The surface this nanobody covers is built around a short helix rich in aromatic side chains, with a loop trailing from its end and a second helix nearby. It belongs to BPTI/Kunitz domain-containing protein 3 from Pinctada maxima. Every structure and binding effect described here is a computational prediction, not a measurement.

Target sequence: QFDPSKWFMGSNLGGLQGFGVLPARCLNYLEAGYSRGNRLPSHRFFFNSTSGNCEQFVYYGRGGNRNNFRDVFKCMKSCGCKQQRNGGVPCNPPSQPVVRYYYDTFTKLCNTFQHTGCGGNSNHFKDWNDCFFTCGNGFET

Starting nanobody: QLQLVESGGGLVQAGGSMRLSCAASRNIENLPSGWHRQAPGKQRELVAKIYSDRTYYADSVKGRFTISRDNTKNTVYLQMNSLKVEDTAVYYCAAVISETQKYYWGQGTQVTVSS

Numbering runs sequentially along each chain, without an antibody scheme. At the start, the binder's CDR1 meets target Asn129, CDR2 surrounds target Asp130 and Phe133, and CDR3 rests against target Trp128 and Phe132. The framework reaches target Asp71, Lys74 and Phe139. Each round edits the template, the best binder so far, and edits are carried forward only when they improve on it.

Q: Binder Pro32 in CDR1 rests on target Asn129, while Ile50 in CDR2 only grazes target Phe133. What does Pro32Trp + Ile50Trp do to predicted affinity?

A: It lowers it sharply, and the binder can no longer be placed reliably. Two bulky indole rings may be more than these positions can hold, but their effects cannot be separated.

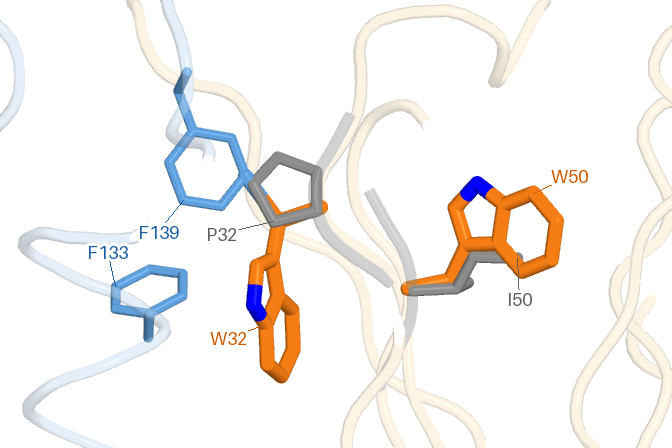
Pro32Trp + Ile50Trp near target Phe133 and Phe139, with the old binder laid onto the new pose, old side chains gray, new ones orange and target residues blue. Dashes in these pictures mark polar contacts in a single prediction; the text goes by what most predictions agree on, which may be fewer bonds.

Q: Pro32Met + Tyr51Phe replaces the same proline and a CDR2 tyrosine lying against target Asn129, Asp130 and Phe133. Should we expect better or worse binding?

A: Worse; predicted binding drops, and the bound arrangement is uncertain. The longer side chain at 32, the missing hydroxyl at 51, or both could be responsible.

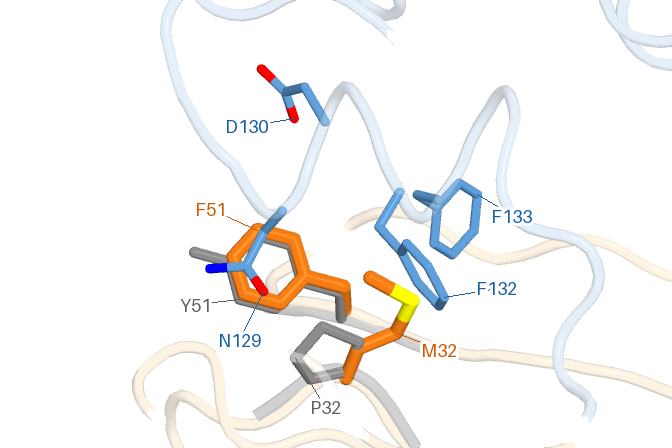
Pro32Met + Tyr51Phe near target Asn129, Asp130, Phe132 and Phe133, with the old binder overlaid on the new pose.

Q: Binder Asn30 in CDR1 makes a backbone hydrogen bond to target Asn129. Is predicted binding enhanced by Asn30Gln?

A: No, it is essentially unaltered. Glutamine keeps the bond, presumably because the backbone is unchanged. Binder Glu45 also meets target Phe139, to no evident benefit.

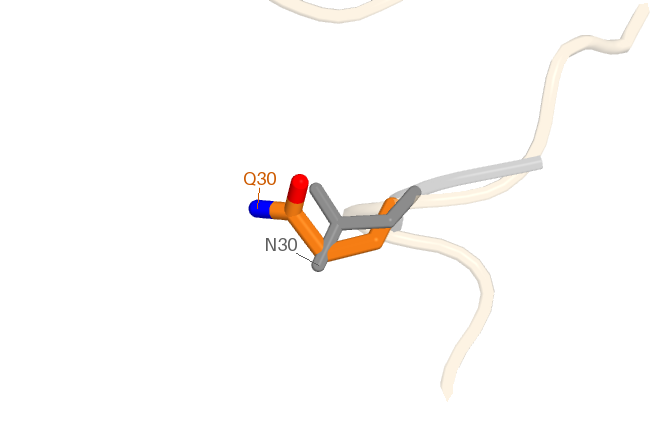
Asn30Gln, with no target residue close enough to draw.

Q: Binder Arg54 in CDR2 touches target Phe73 and Phe133, forms a salt bridge with Asp130 and hydrogen-bonds to Thr134. What does Arg54Phe do to computed affinity?

A: It lowers it, leaving no dependable pose to inspect. A phenyl ring might suit the aromatic neighbours, but it offers neither charge nor a hydrogen-bond donor, which probably explains the loss.

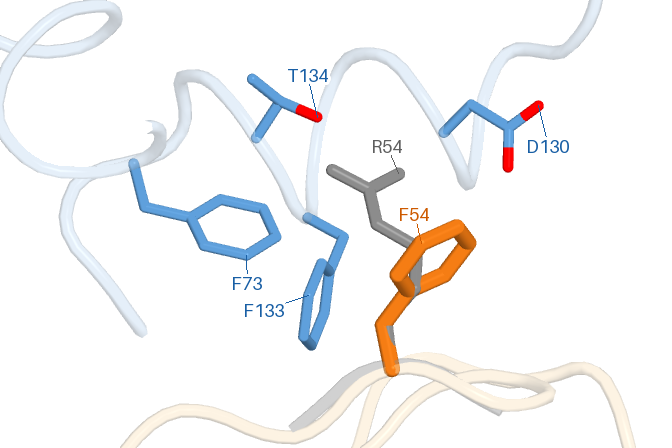
Arg54Phe beside target Phe73, Asp130, Phe133 and Thr134.

Q: Binder Thr55 in CDR2 just brushes target Phe73 and Phe133. Does the Thr55Glu variant bind better or worse in the prediction?

A: Better; predicted binding improves, and this becomes the template. Glu55 makes only faint contact with target Phe133, and binder Arg54 loses touch with target Phe73. The contacts do not explain the gain.

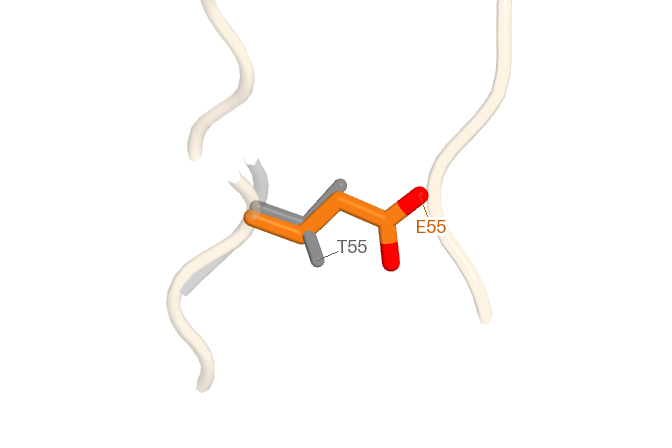
Thr55Glu, with the old binder overlaid on the new pose and no target residue near enough to draw.

Q: Binder Tyr51 lies against target Asn129, Asp130 and Phe133. Does Tyr51Arg enhance modelled binding?

A: No, it is greatly diminished, and no trustworthy pose emerges. A positive charge beside an aspartate looks attractive, but a flexible arginine may be a poor substitute for a flat ring.

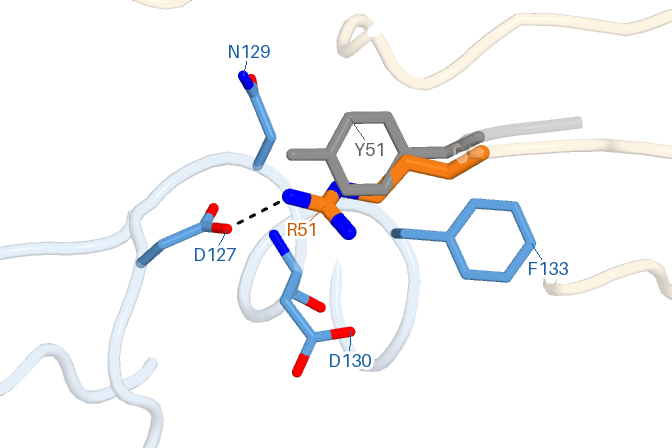
Tyr51Arg among target Asp127, Asn129, Asp130 and Phe133.

Q: Binder Pro32 now touches target Asn129 and Phe139, while binder Glu55 skims target Phe133. What does Pro32Val + Glu55Thr do to predicted affinity?

A: It raises it, giving a new template. Val32 keeps proline's partners and adds target Phe133, and binder Arg54 regains target Phe73. With threonine restored, valine is the only difference from the start, so it accounts for the advantage over that design. Its compact, branched side chain plausibly fits between the target's rings.

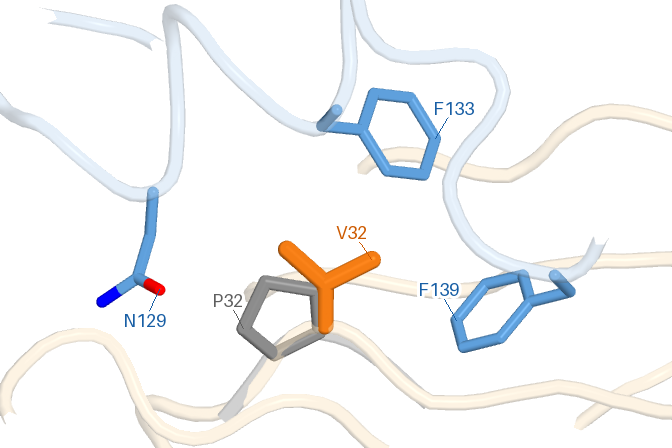
Pro32Val against target Asn129, Phe133 and Phe139.

Q: Binder Lys102 in CDR3 has no lasting contact with the target. Would you expect Lys102Glu to bind better or worse?

A: Neither; the prediction is about the same. Glutamate finds no steady partner either, which is probably why reversing the charge matters little, despite some shifting contacts elsewhere.

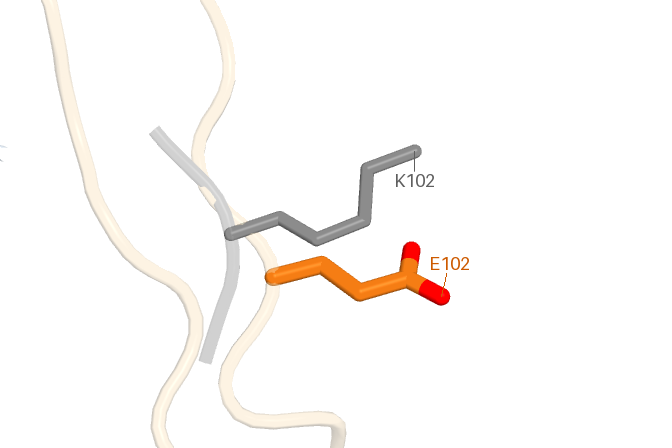
Lys102Glu, with no target residue within drawing distance.

Q: Binder Ser33 in CDR1 lightly touches target Phe139. Is computed binding enhanced by Ser33Ala?

A: No, it is essentially unaltered. Alanine makes no steady contact. Binder Val32, His36 and Ala94 lose target Phe139, while binder Tyr103 gains packing and a backbone hydrogen bond with target Glu140, so losses and gains may cancel.

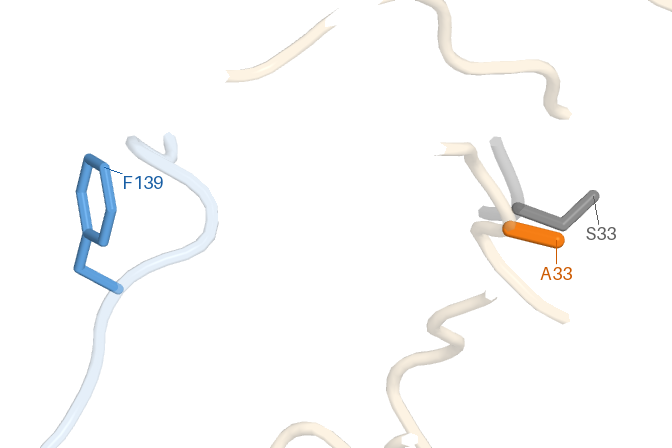
Ser33Ala near target Phe139.

Q: Binder Tyr103 in CDR3 lies against target Phe132, Gly138 and Phe139, and hydrogen-bonds to the Gly138 backbone. What does Tyr103Leu do to predicted affinity?

A: It leaves it about unchanged. Leucine keeps only target Phe139, while binder His36 and Leu46 take up contact with target Gly138. Binder Lys62 loses both its salt bridge to target Asp71 and its unfavorable closeness to Lys74. The tyrosine seems less valuable than its contacts suggest.

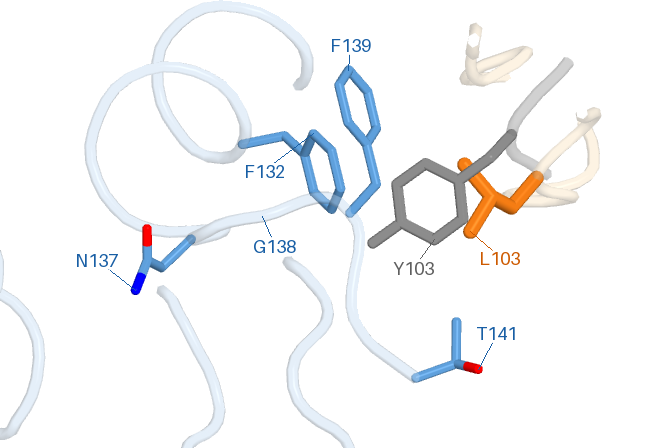
Tyr103Leu beside target Phe132, Gly138, Phe139 and Thr141.

Q: Tyr103Ser puts a small polar residue in place of that same ring, next to target Phe132, Gly138 and Phe139. Is it expected to bind better or worse than the template?

A: Better; predicted binding improves, and serine joins Val32 in the template. Ser103 touches target Phe139, hydrogen-bonds to its backbone and makes a backbone hydrogen bond to target Thr141. Binder Gln101 also bonds to Thr141, and binder His36 meets target Gly138. Serine probably lets the target loop settle close while offering a hydroxyl that leucine lacks.

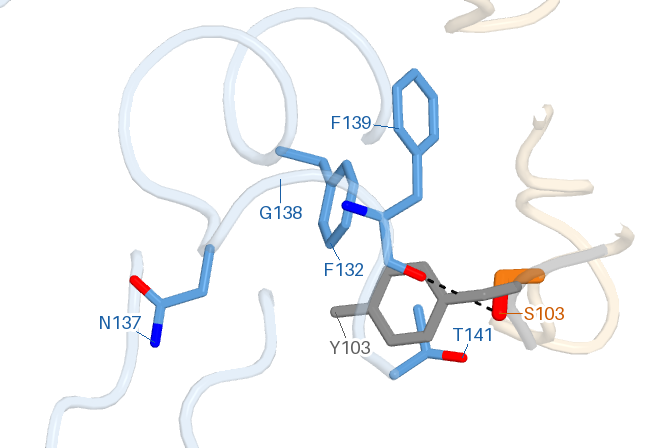
Tyr103Ser beside target Phe132, Gly138, Phe139 and Thr141.

Q: Binder Val32 now sits among target Asn129, Phe132, Phe133 and Phe139. Is modelled binding enhanced by Val32Pro?

A: No, it stays about level, so valine remains. Proline keeps only Asn129 and Phe139, but binder Arg44 pairs with target Glu140, and binder Asp53 and Arg54 reach target Lys6. These gains may offset the losses, and valine's advantage appears to depend on the rest of the interface.

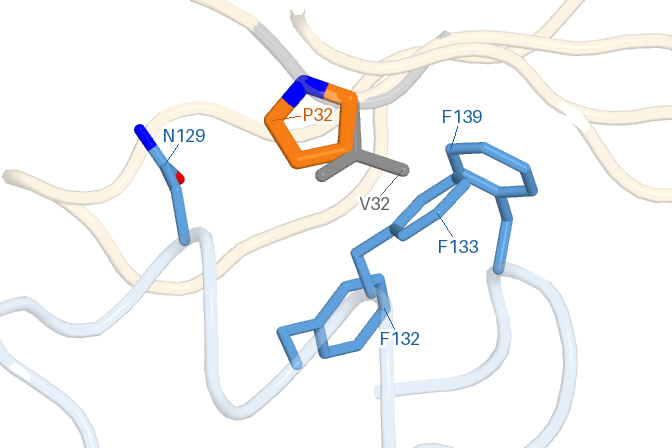
Val32Pro near target Asn129, Phe132, Phe133 and Phe139, with the old binder overlaid on the new pose.

Q: Binder Ser33 still only grazes target Phe139. With Ser103 in the template, what does Ser33Ala do to computed affinity?

A: It leaves it much the same. Alanine also grazes Phe139, and small gains and losses occur elsewhere. The hydroxyl seems dispensable in both backgrounds.

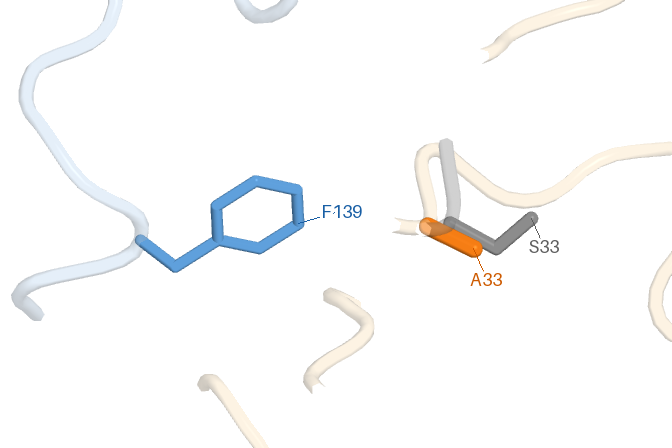
Ser33Ala next to target Phe139.

Q: Binder Tyr51 hydrogen-bonds to target Asp127 in this template, besides touching Asn129, Asp130 and Phe133. Should Tyr51Arg bind better or worse in this round?

A: Far worse; predicted binding drops steeply. Yet arginine forms salt bridges with target Asp127 and Asp130 and still touches Asn129 and Phe133. Elsewhere, binder Leu46 and Lys49 lose target Phe139, and binder Arg54 loses its bond to target Thr134. The new ion pairs may not repay the cost of stripping water from the charges and giving up the ring's fit.

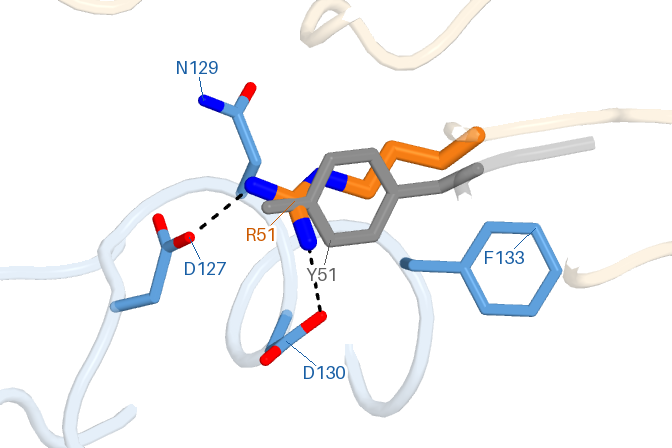
Tyr51Arg with target Asp127, Asn129, Asp130 and Phe133.

Q: Binder Asn30 retains its backbone hydrogen bond to target Asn129. Does Asn30Thr enhance predicted binding?

A: No, it is essentially unaltered. The bond survives, as it does with glutamine, suggesting that the side chain matters little. Binder Val32 slips off target Phe132, and binder Tyr56 off target Phe133, without evident cost.

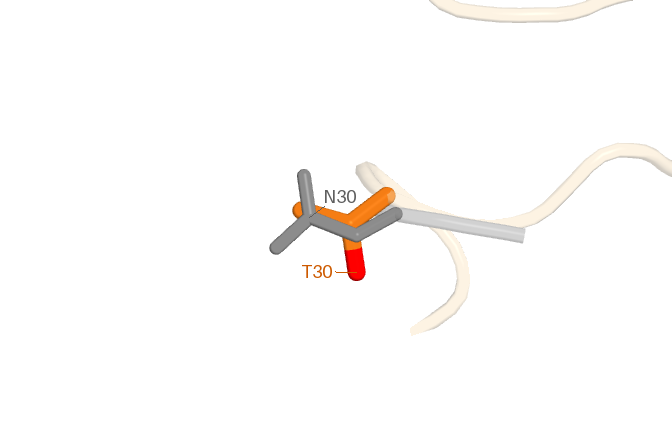
Asn30Thr, with no target residue near enough to show.

Q: Binder Gln101 in CDR3 leans on target Trp128, hydrogen-bonds to it and makes a backbone hydrogen bond to target Thr141. What does Gln101Phe do to modelled affinity?

A: It leaves it about unchanged. Phenylalanine keeps the packing and the backbone bond, and contact between the rings may compensate for the lost hydrogen bond to Trp128.

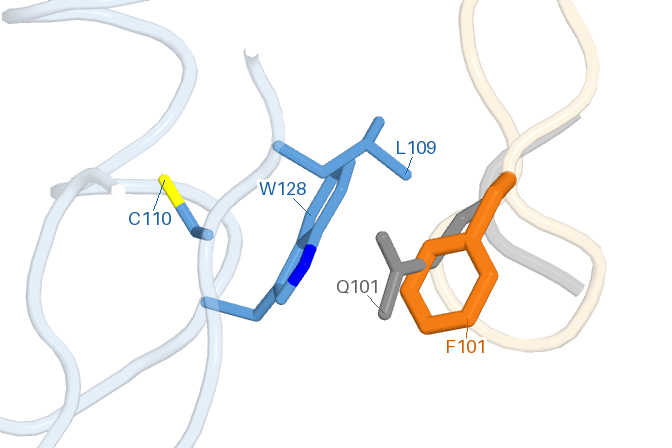
Gln101Phe near target Leu109, Cys110 and Trp128.

Q: Binder Arg54 pairs with target Asp130, lies along Phe133 and hydrogen-bonds to Thr134. Is Arg54Leu predicted to bind better or worse?

A: Worse; computed binding drops. Leucine retains only the Phe133 contact, and binder Leu46 and Lys49 lose target Phe139. Together with the phenylalanine round, this suggests that hydrophobic contact alone cannot replace arginine's charged tip.

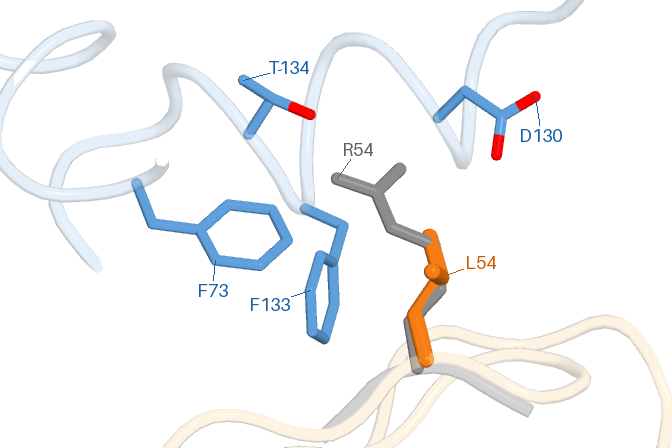
Arg54Leu beside target Phe73, Asp130, Phe133 and Thr134.

Q: Binder Ala94 in CDR3 touches target Phe139. Is predicted binding enhanced by Ala94Lys?

A: No, it is about the same. Lysine keeps that contact and hydrogen-bonds to the backbones of target Gly138 and Phe139, and binder His36 gains bonds to the same loop. However, binder Arg54 and Gln101 lose their bonds to target Thr134 and Thr141, respectively, so the trade may be even.

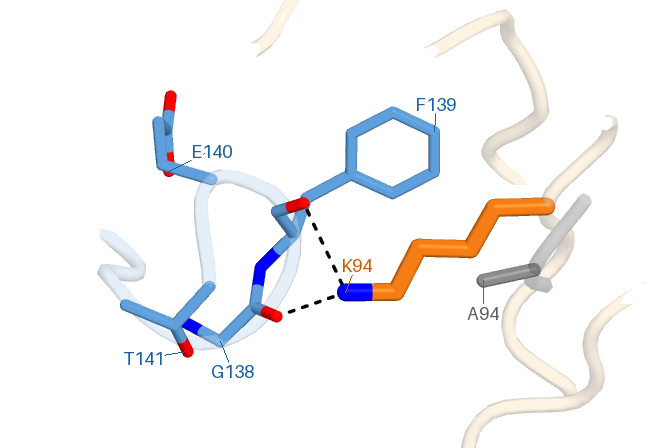
Ala94Lys beside target Gly138, Phe139, Glu140 and Thr141.

The best design overall carries Pro32Val + Tyr103Ser. It is predicted to bind far better than the start, with moderate confidence in the modelled interface.

Final nanobody: QLQLVESGGGLVQAGGSMRLSCAASRNIENLVSGWHRQAPGKQRELVAKIYSDRTYYADSVKGRFTISRDNTKNTVYLQMNSLKVEDTAVYYCAAVISETQKSYWGQGTQVTVSS

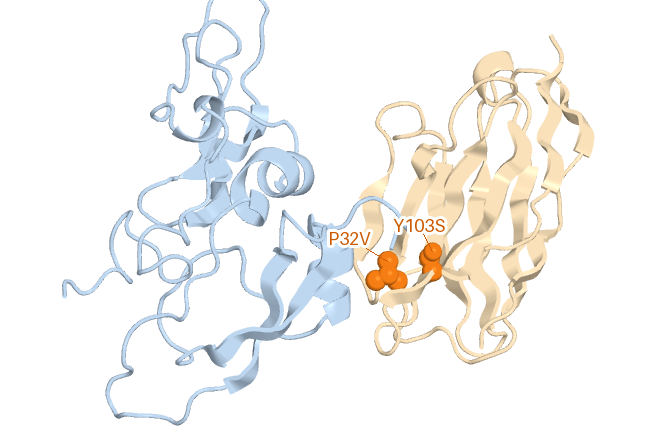
The whole final complex, with the target pale blue, the binder pale orange and the side chains of Pro32Val + Tyr103Ser as orange spheres.

What, then, does this target want from a binder? Against the target helix at Asp130 and Phe133, the predictions favor tyrosine at binder position 51 and arginine at 54, an aromatic ring beside a positive charge. At binder position 32 they favor a compact hydrophobic residue such as valine, although proline does about as well once Ser103 is present. At 103 they favor a small polar side chain that can hydrogen-bond to the target loop around Phe139. Binder Val96, Ser98 and Gln101 complete the core by covering target Trp128.

Binder positions 30, 33, 94, 101 and 102 tolerate the edits tried without predicted gain. The predictions argue against arginine at 51, even when it forms salt bridges, and against purely hydrophobic residues at 54. Bulky residues at 32 or 50 and phenylalanine at 51 also call for caution, though the evidence against them comes only from paired edits.